# Nanobody substitutions against a Peniophora stress-response A/B barrel domain-containing protein

Target sequence: MPAVLRLAGWKYKEGTTDEQKLVAKDGLIRLYTDLAHLVNHDPIGGKNTSKLGLNKGLDIAFTVEFKSEEARDEFDTNPMHETLVKEFGQFVEDIFIFDLVKDDYGL

Starting nanobody binder, numbered sequentially: QVQLVQSGGGLVQAGGSLRLSCAASVRADDIIYIGWYRQAPGKQRELVADINYLGITNYADSGKGRFTISRDNAKNTVYLQMNRLKPEDTAVYYCHALVYDGGIEAAWGQGTQVTVSS

A model of the two together, with the target as the first chain:
């Protein structure tokens, strides 16, 4: 079963404070820590540092490597994930998610 | 896929009122928050108001005291009541929601023009 790589990121709502951004970041980390059995490693993420202006409005991005498609589906439907997303989603204006299998370009 | 269907914009004299509506295609339980942004010509899109799944409202300063957001869960519809309208409220108003239904999704309505004449 091939691993699934998630490319993800979000834009914060206008007026989101640094304290609220920290809460959102800590919630993301806690979610993956609590579901660590579904992923191959801790998520890798951070703020945009590109100067190209091509970030599509996103403020933060991160990657996740799920052990399989089934692990990704279990992560996304887990009640713990739903609860944390509702708590932290208050600070998110927009989100990007793109899931892929390495070297599968659909050709 | 979340659909947001907007209605209610138009032309109004300064000091008048309008009510915007936005109907969502998903269950109320799946909505993290729903509300309104606006964009005037040459300006960035800005938050106007939203209401979250607990019923807690959030208002930007520009409309505070004049605008009221409310939600009819039976109809999956959010309303923005805009009173004492000013020419500077002229913009395209966009319904916006963040939704969780087995995954997270952001959705935007098609936009409705509000024009306030002096």
């Amino acid at each position: 079963m091939p691993a699934v790589l998630r490319l993800a990121g979000w834009k914060y709502k206008e007026g989101t404070t640094d304290e609220q951004k920290l809460v959102a970041k800590d919630g993301l980390i806690r979610l993956y820590t609590d579901l660590a059995h579904l992923v191959n490693h801790d998520p890798i993420g951070g703020k945009n540092t590109s100067k190209l202006g091509l970030n599509k409005g996103l403020d933060i991005a991160f990657t996740v490597e799920f052990k399989s498609e089934e692990a990704r589906d279990e992560f996304d439907t887990n009640p713990m994930h739903e609860t944390l997303v509702k708590e932290f989603g208050q600070f998110v204006e927009d989100i990007f998610i793109f899931d892929l299998v390495k070297d599968d370009y659909g050709l | 896929q979340v659909q947001l269907v907007q209605s209610g914009g138009g032309l109004v004299q300064a000091g008048g009122s309008l009510r915007l509506s936005c109907a969502a295609s998903v269950r109320a339980d799946d909505i993290i928050y729903i509300g309104w942004y606006r964009q005037a010509p040459g300006k960035q899109r800005e938050l106007v108001a939203d209401i979250n799944y607990l019923g807690i409202t959030n208002y930007a300063d520009s409309g505070k005291g004049r605008f009221t957001i409310s939600r009819d869960n039976a109809k999956n519809t959010v309303y923005l009541q805009m009173n004492r309208l000013k020419p500077e409220d002229t913009a395209v108003y966009y319904c916006h929601a963040l939704v969780y239904d087995g995954g997270i999704e952001a959705a935007w309505g098609q936009g409705t023009q509000v024009t306030v004449s002096s």

Every structure and binding verdict here comes from computation rather than experiment.

## p.Tyr33Arg + p.Leu98Pro

The starting binder is the first reference. Its Tyr33 touches target Lys13, Gln90 and Val92 and hydrogen-bonds to the Val92 backbone, while its Leu98 meets target Gly89 and Val92. Say we put arginine and proline in their places: gain, loss or no real change in binding?

A large predicted loss. The candidate cannot be placed reliably on the target. Arginine may repel target Lys13, and proline may distort the binder's CDR3 loop.

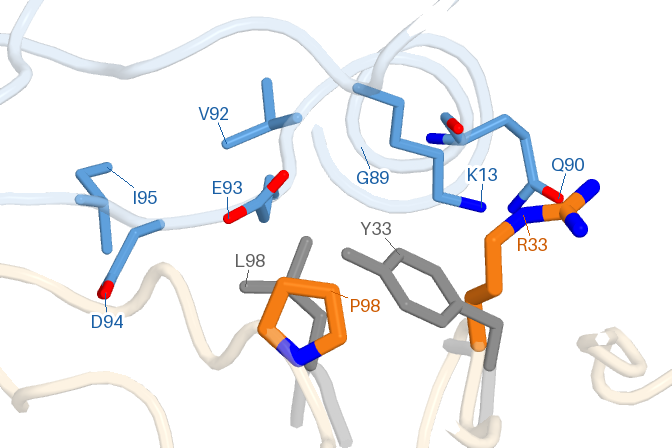
The p.Tyr33Arg + p.Leu98Pro candidate is overlaid on the reference pose, with old side chains gray, new ones orange and target residues, including Lys13, Gly89 and Val92, blue. The close-ups each come from a single predicted structure, whose polar contacts are dashed; the discussion ignores those that don't recur across predictions.

## p.Ile32Phe + p.Tyr100Phe

Binder Ile32 rests against target Val85, Lys86, Gly89 and Gln90. Binder Tyr100 lies on target His81, Glu82 and Val85, hydrogen-bonding to His81 and the Asp76 backbone. Does phenylalanine at both positions help or hurt?

It hurts predicted binding badly, and no trustworthy complex emerges. A ring at 32 may crowd the target helix, though the loss of the hydroxyl at 100 cannot be judged separately.

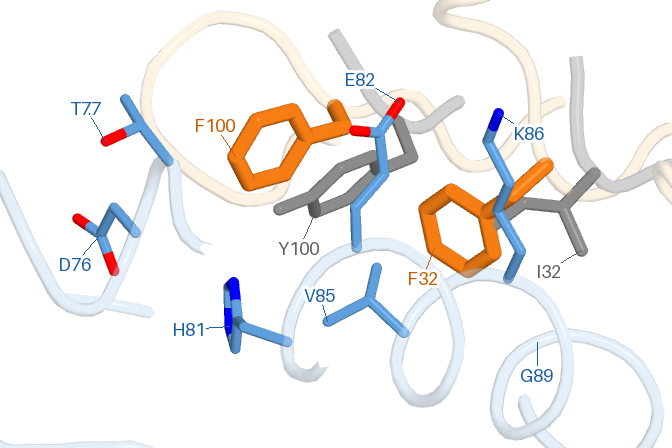
The p.Ile32Phe + p.Tyr100Phe sites appear with target Asp76, His81, Val85 and Lys86.

## p.Tyr100Met + p.Gly103His

Binder Tyr100 has ring contacts and hydrogen bonds around target His81, whereas binder Gly103 only grazes target Asp76. What change in binding is expected from methionine and histidine here?

None. The candidate is roughly level, and the reference stays. Binder Met100 touches target Glu82 and Val85 without the hydrogen bonds, and binder His103 finds no lasting partner. Those bonds may therefore be dispensable.

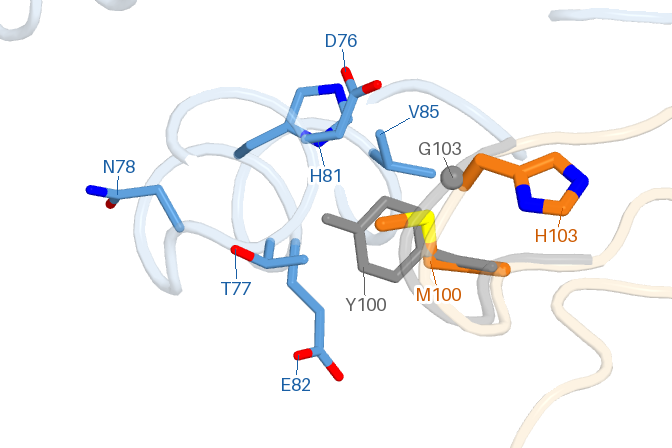
The p.Tyr100Met + p.Gly103His sites appear with target Asp76, His81, Glu82 and Val85.

## p.Tyr33Val + p.Tyr100Phe

Binder Tyr33 reaches target Lys13, Gln90 and Val92, and binder Tyr100 reaches target Asp76, His81, Glu82 and Val85. What verdict would you give valine at 33 with phenylalanine at 100?

Favourable: predicted binding goes up, and this becomes the reference. Binder Val33 touches only target Gln90, while binder Phe100 keeps target His81, Glu82 and Val85. The tyrosines' hydrogen bonds vanish, as do those from binder Asp29 and Tyr37, so the contacts do not explain the gain. Since Phe100 is tolerated here, Phe32 is the likelier cause of the earlier loss.

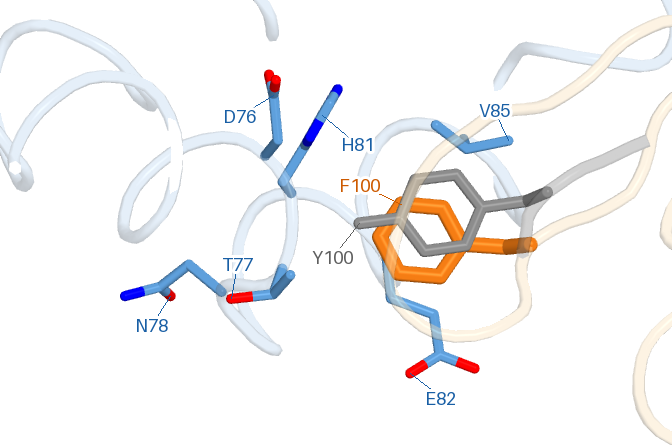
The p.Tyr100Phe site appears with target His81, Glu82 and Val85.

## p.Asp50Glu + p.Gly103Tyr

Binder Asp50 forms a salt bridge with target Lys13, and binder Gly103 skims target Asp76. Glutamate at 50 and tyrosine at 103: good idea or bad idea for binding?

Bad idea; predicted binding drops sharply. Binder Glu50 keeps the bridge, and Tyr103 makes no stable contact. Binder Trp108 gains a hydrogen bond to target Asp94, but binder Val33 leaves target Gln90. The longer acid may shift the binder, or the loop may need glycine's flexibility.

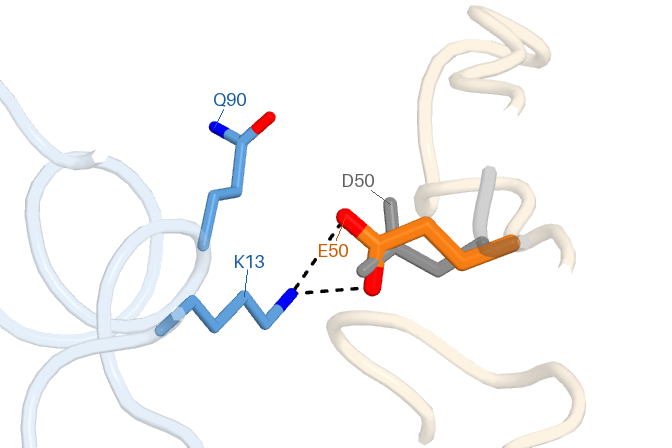
The p.Asp50Glu site appears with target Lys13 and Gln90.

## p.Phe100Leu

Binder Phe100 covers target His81, Glu82 and Val85. What happens to binding with leucine there?

It likely goes down a long way. Binder Leu100 touches target Val85 and Lys86 but gives up His81 and Glu82, and contacts regained elsewhere do not compensate. Because tyrosine and methionine also reach Glu82, this site seems to want more reach than leucine offers.

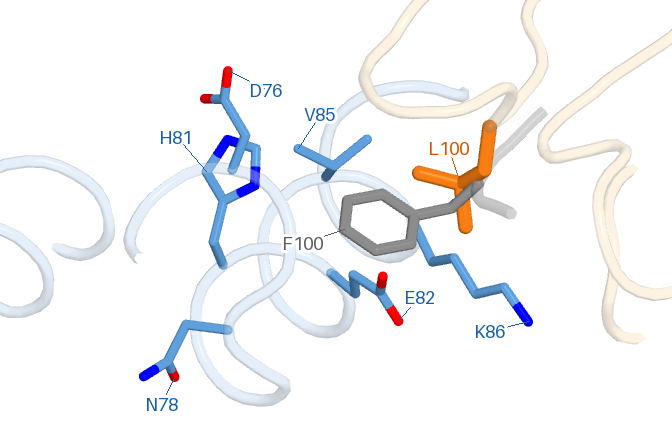
The p.Phe100Leu site appears with target His81, Glu82, Val85 and Lys86.

## p.Tyr53Asp + p.Gly102Ala

Binder Tyr53 leans on target Lys86, and binder Gly102 brushes target Asp76 and Thr77. Say they become aspartate and alanine: gain, loss or no real change?

A large computed loss. Binder Asp53 hardly reaches target Lys86, and binder Ala102 only grazes target Thr77. A ring along the lysine's hydrocarbon stem may be worth more than a short, oppositely charged side chain, although alanine could also strain the loop.

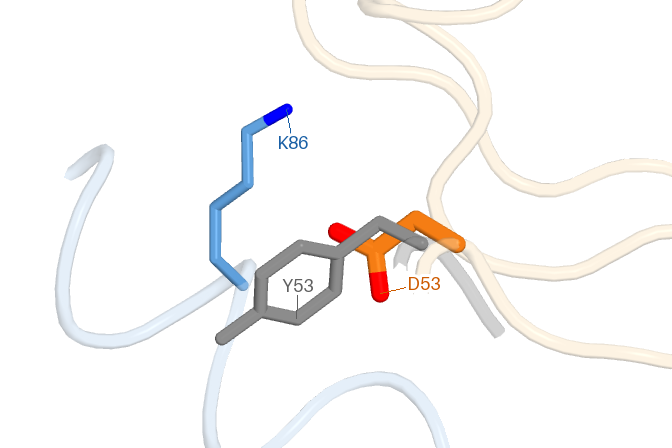
The p.Tyr53Asp site appears with target Lys86.

## p.Ile32Val + p.Ile104Val

Binder Ile32 now touches target Val85 and Lys86, and binder Ile104 touches target Val85 and Ile95. Does trimming both to valine help or hurt?

It helps predicted binding, and this candidate becomes the reference. Binder Val32 keeps its partners, while Val104 keeps only target Val85. Binder Asp50 and the Ile56 backbone gain hydrogen bonds to target Gln90, and binder Asn52 settles against it. Smaller side chains may let the binder sit closer, but neither substitution can be credited alone.

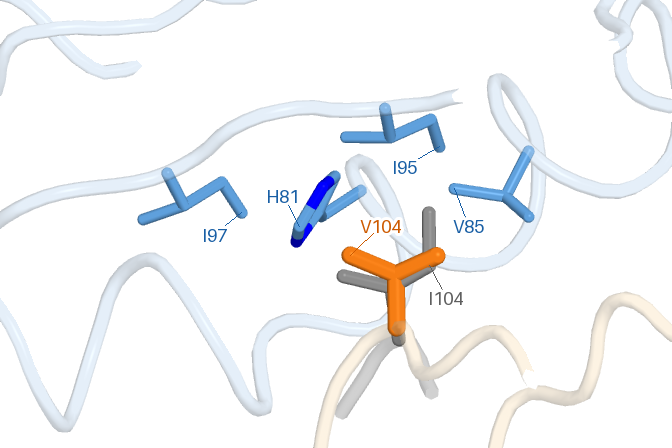
The p.Ile104Val site appears with target His81, Val85, Ile95 and Ile97.

## p.Leu98Ile

Binder Leu98 contacts target Val85, Gly89 and Ile95. What verdict describes the expected effect of isoleucine on binding?

Improvement. The substitution joins the reference. Binder Ile98 touches only target Gly89, and the newly gained Gln90 contacts disappear. However, binder Ala106 now meets target Ile95, and binder Trp108 lies against target Glu93 and hydrogen-bonds to Asp94. Branching nearer the backbone may seat this stretch better along the target strand.

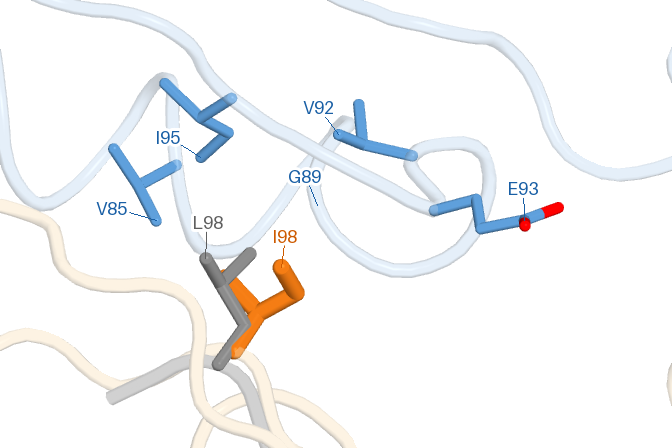
The p.Leu98Ile site appears with target Val85, Gly89, Glu93 and Ile95.

## p.Asp50Arg + p.Ile98Tyr

Binder Asp50 pairs with target Lys13, and binder Ile98 sits over target Gly89. What verdict would you give arginine at 50 with tyrosine at 98?

Strongly unfavourable: predicted binding falls, and the binder's placement is uncertain. Arginine probably turns attraction to the lysine into repulsion, and tyrosine may be too bulky beside the helix.

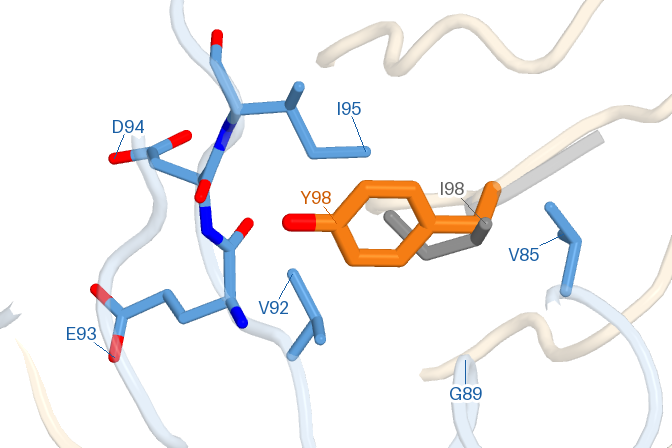
The p.Ile98Tyr site is overlaid on the reference pose near target Val85, Gly89 and Ile95.

## p.Tyr53Pro + p.Gly102Arg

Binder Tyr53 rests on target Lys86, while binder Gly102 lightly touches target Asp76 and Thr77. Are proline and arginine, respectively, a good or bad idea?

A bad idea; modelled binding drops. Binder Pro53 has no lasting contact, and Arg102 forms no salt bridge with target Asp76. Binder Asp29 and Val32 gain helix contacts, but Asn52 loses its hydrogen bond to target Gln90. Proline may disturb CDR2 as well as removing the aromatic ring.

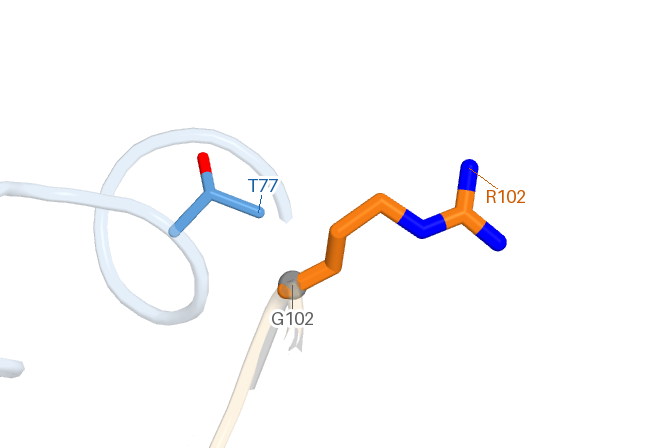
The p.Gly102Arg site appears with target Thr77.

## p.Val33Phe + p.Val104Ile

Binder Val33 touches target Gln90, and binder Val104 touches target Val85. What happens to binding when they grow to phenylalanine and isoleucine?

It likely falls steeply. The phenylalanine adds target Gly89 and the isoleucine adds target Ile95, yet binder Asn52 loses its bond to target Gln90 and binder Ala106 leaves Ile95. The added bulk may displace useful neighbours.

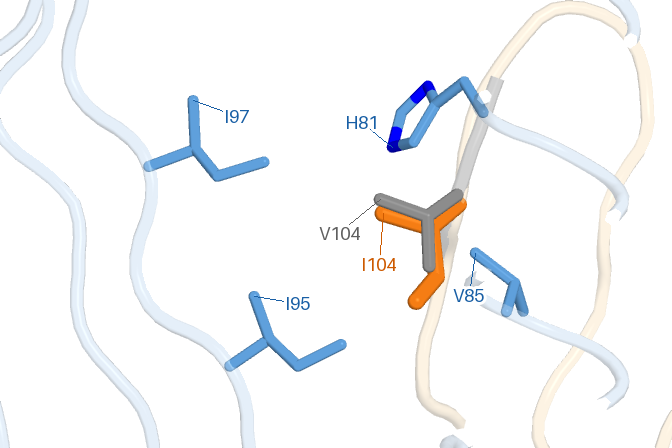
The p.Val104Ile site appears with target His81, Val85, Ile95 and Ile97.

## p.Gly103Ile

Binder Gly103 makes only glancing contact with target Asp76. Say we put isoleucine there: gain, loss or no real change?

A predicted loss. Binder Ile103 finds no consistent partner; binder Val32 gains target Gly89, while binder Ala106 loses target Ile95. A stiff, branched residue probably reshapes the loop. Glycine may not be essential, since histidine here was part of a neutral pair.

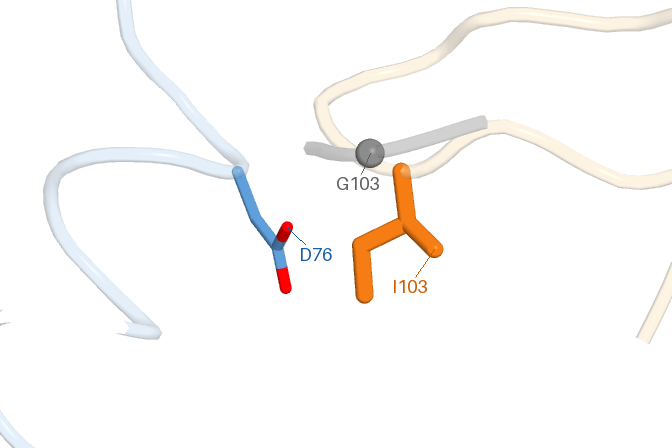
The p.Gly103Ile site appears with target Asp76.

## p.Asp50Tyr + p.Gly102Trp

Binder Asp50 holds the salt bridge to target Lys13, and binder Gly102 skims target Asp76 and Thr77. Do tyrosine at 50 and tryptophan at 102 help or hurt?

They hurt predicted binding greatly, leaving no dependable structure to inspect. Tyrosine removes the charge that suits the lysine, and tryptophan may not fit the loop. Either could be responsible.

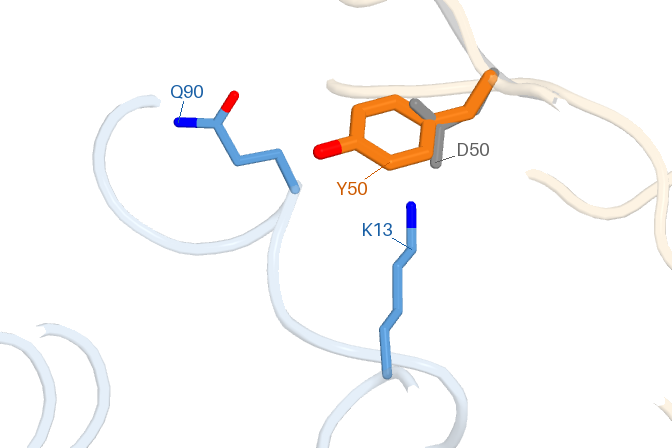
The p.Asp50Tyr site is overlaid on the reference pose near target Lys13 and Gln90.

## p.Ile98Ser + p.Gly102His

Binder Ile98 covers target Gly89, while binder Gly102 just reaches target Asp76 and Thr77. Which word describes predicted binding with serine at 98 and histidine at 102?

Decline, and a large one. No reliable binding arrangement is found. Small, polar serine may leave a nonpolar patch uncovered, while histidine may restrict the loop.

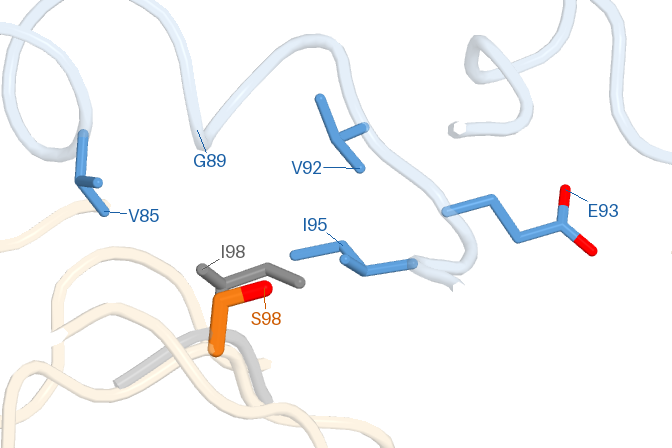
The p.Ile98Ser site is overlaid on the reference pose near target Val85, Gly89 and Val92.

## p.Phe100Arg + p.Gly102Ser

Binder Phe100 now spans target Thr77, His81, Glu82 and Val85, and binder Gly102 brushes target Asp76 and Thr77. What is your verdict on arginine and serine in their places?

Very unfavourable: computed binding goes down, and the complex is too uncertain to assign contacts. Despite nearby acidic target residues, arginine probably cannot replace the ring's nonpolar surface, though serine may contribute to the loss.

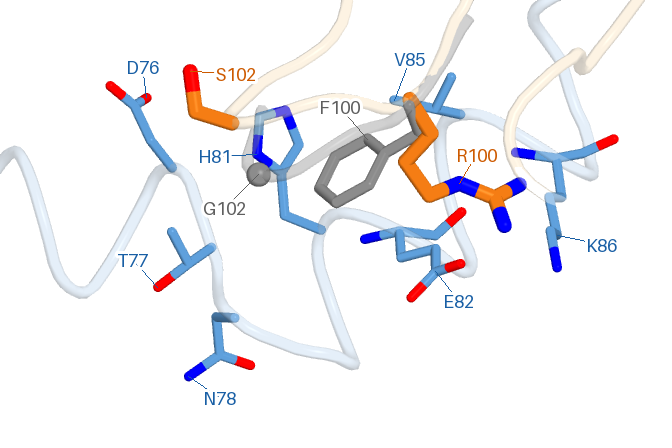
The p.Phe100Arg + p.Gly102Ser candidate is overlaid on the reference pose near target Asp76, Thr77, His81, Glu82 and Val85.

## What this target wants from a binder

The best design carries p.Ile32Val + p.Tyr33Val + p.Leu98Ile + p.Tyr100Phe + p.Ile104Val. It is predicted to bind far better than the start, with a confidently modelled interface.

Final sequence: QVQLVQSGGGLVQAGGSLRLSCAASVRADDIVVIGWYRQAPGKQRELVADINYLGITNYADSGKGRFTISRDNAKNTVYLQMNRLKPEDTAVYYCHAIVFDGGVEAAWGQGTQVTVSS

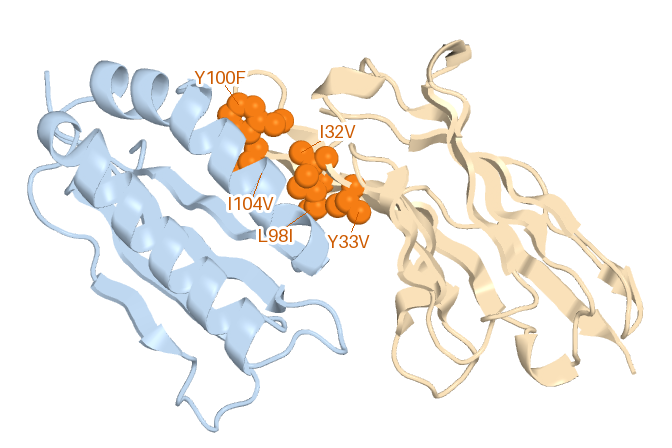
The final complex shows the target in pale blue, the binder in pale orange and the substituted side chains as orange spheres.

Along the target's helical face, the predictions favour phenylalanine at binder position 100 and compact, branched nonpolar residues nearby: valine at 32, 33 and 104, and isoleucine at 98. They also favour keeping binder Asp50 opposite target Lys13 and binder Tyr53 against target Lys86, although both were changed only in pairs.

Other modelled contacts come from positions never varied. Binder Asn52 hydrogen-bonds to target Gln90, and binder Tyr37, His96, Ala106 and Trp108 line the target strand from Glu93 to Ile95, where binder Arg45 forms a salt bridge with target Asp94.

The predictions most directly disfavour leucine at binder position 100 and isoleucine at 103. Paired substitutions also argue against large rings at 32 and 33, proline, serine or tyrosine at 98, arginine at 100, and replacing Gly102. Overall, they favour a close fit across helix and strand over extra contacts from any one side chain.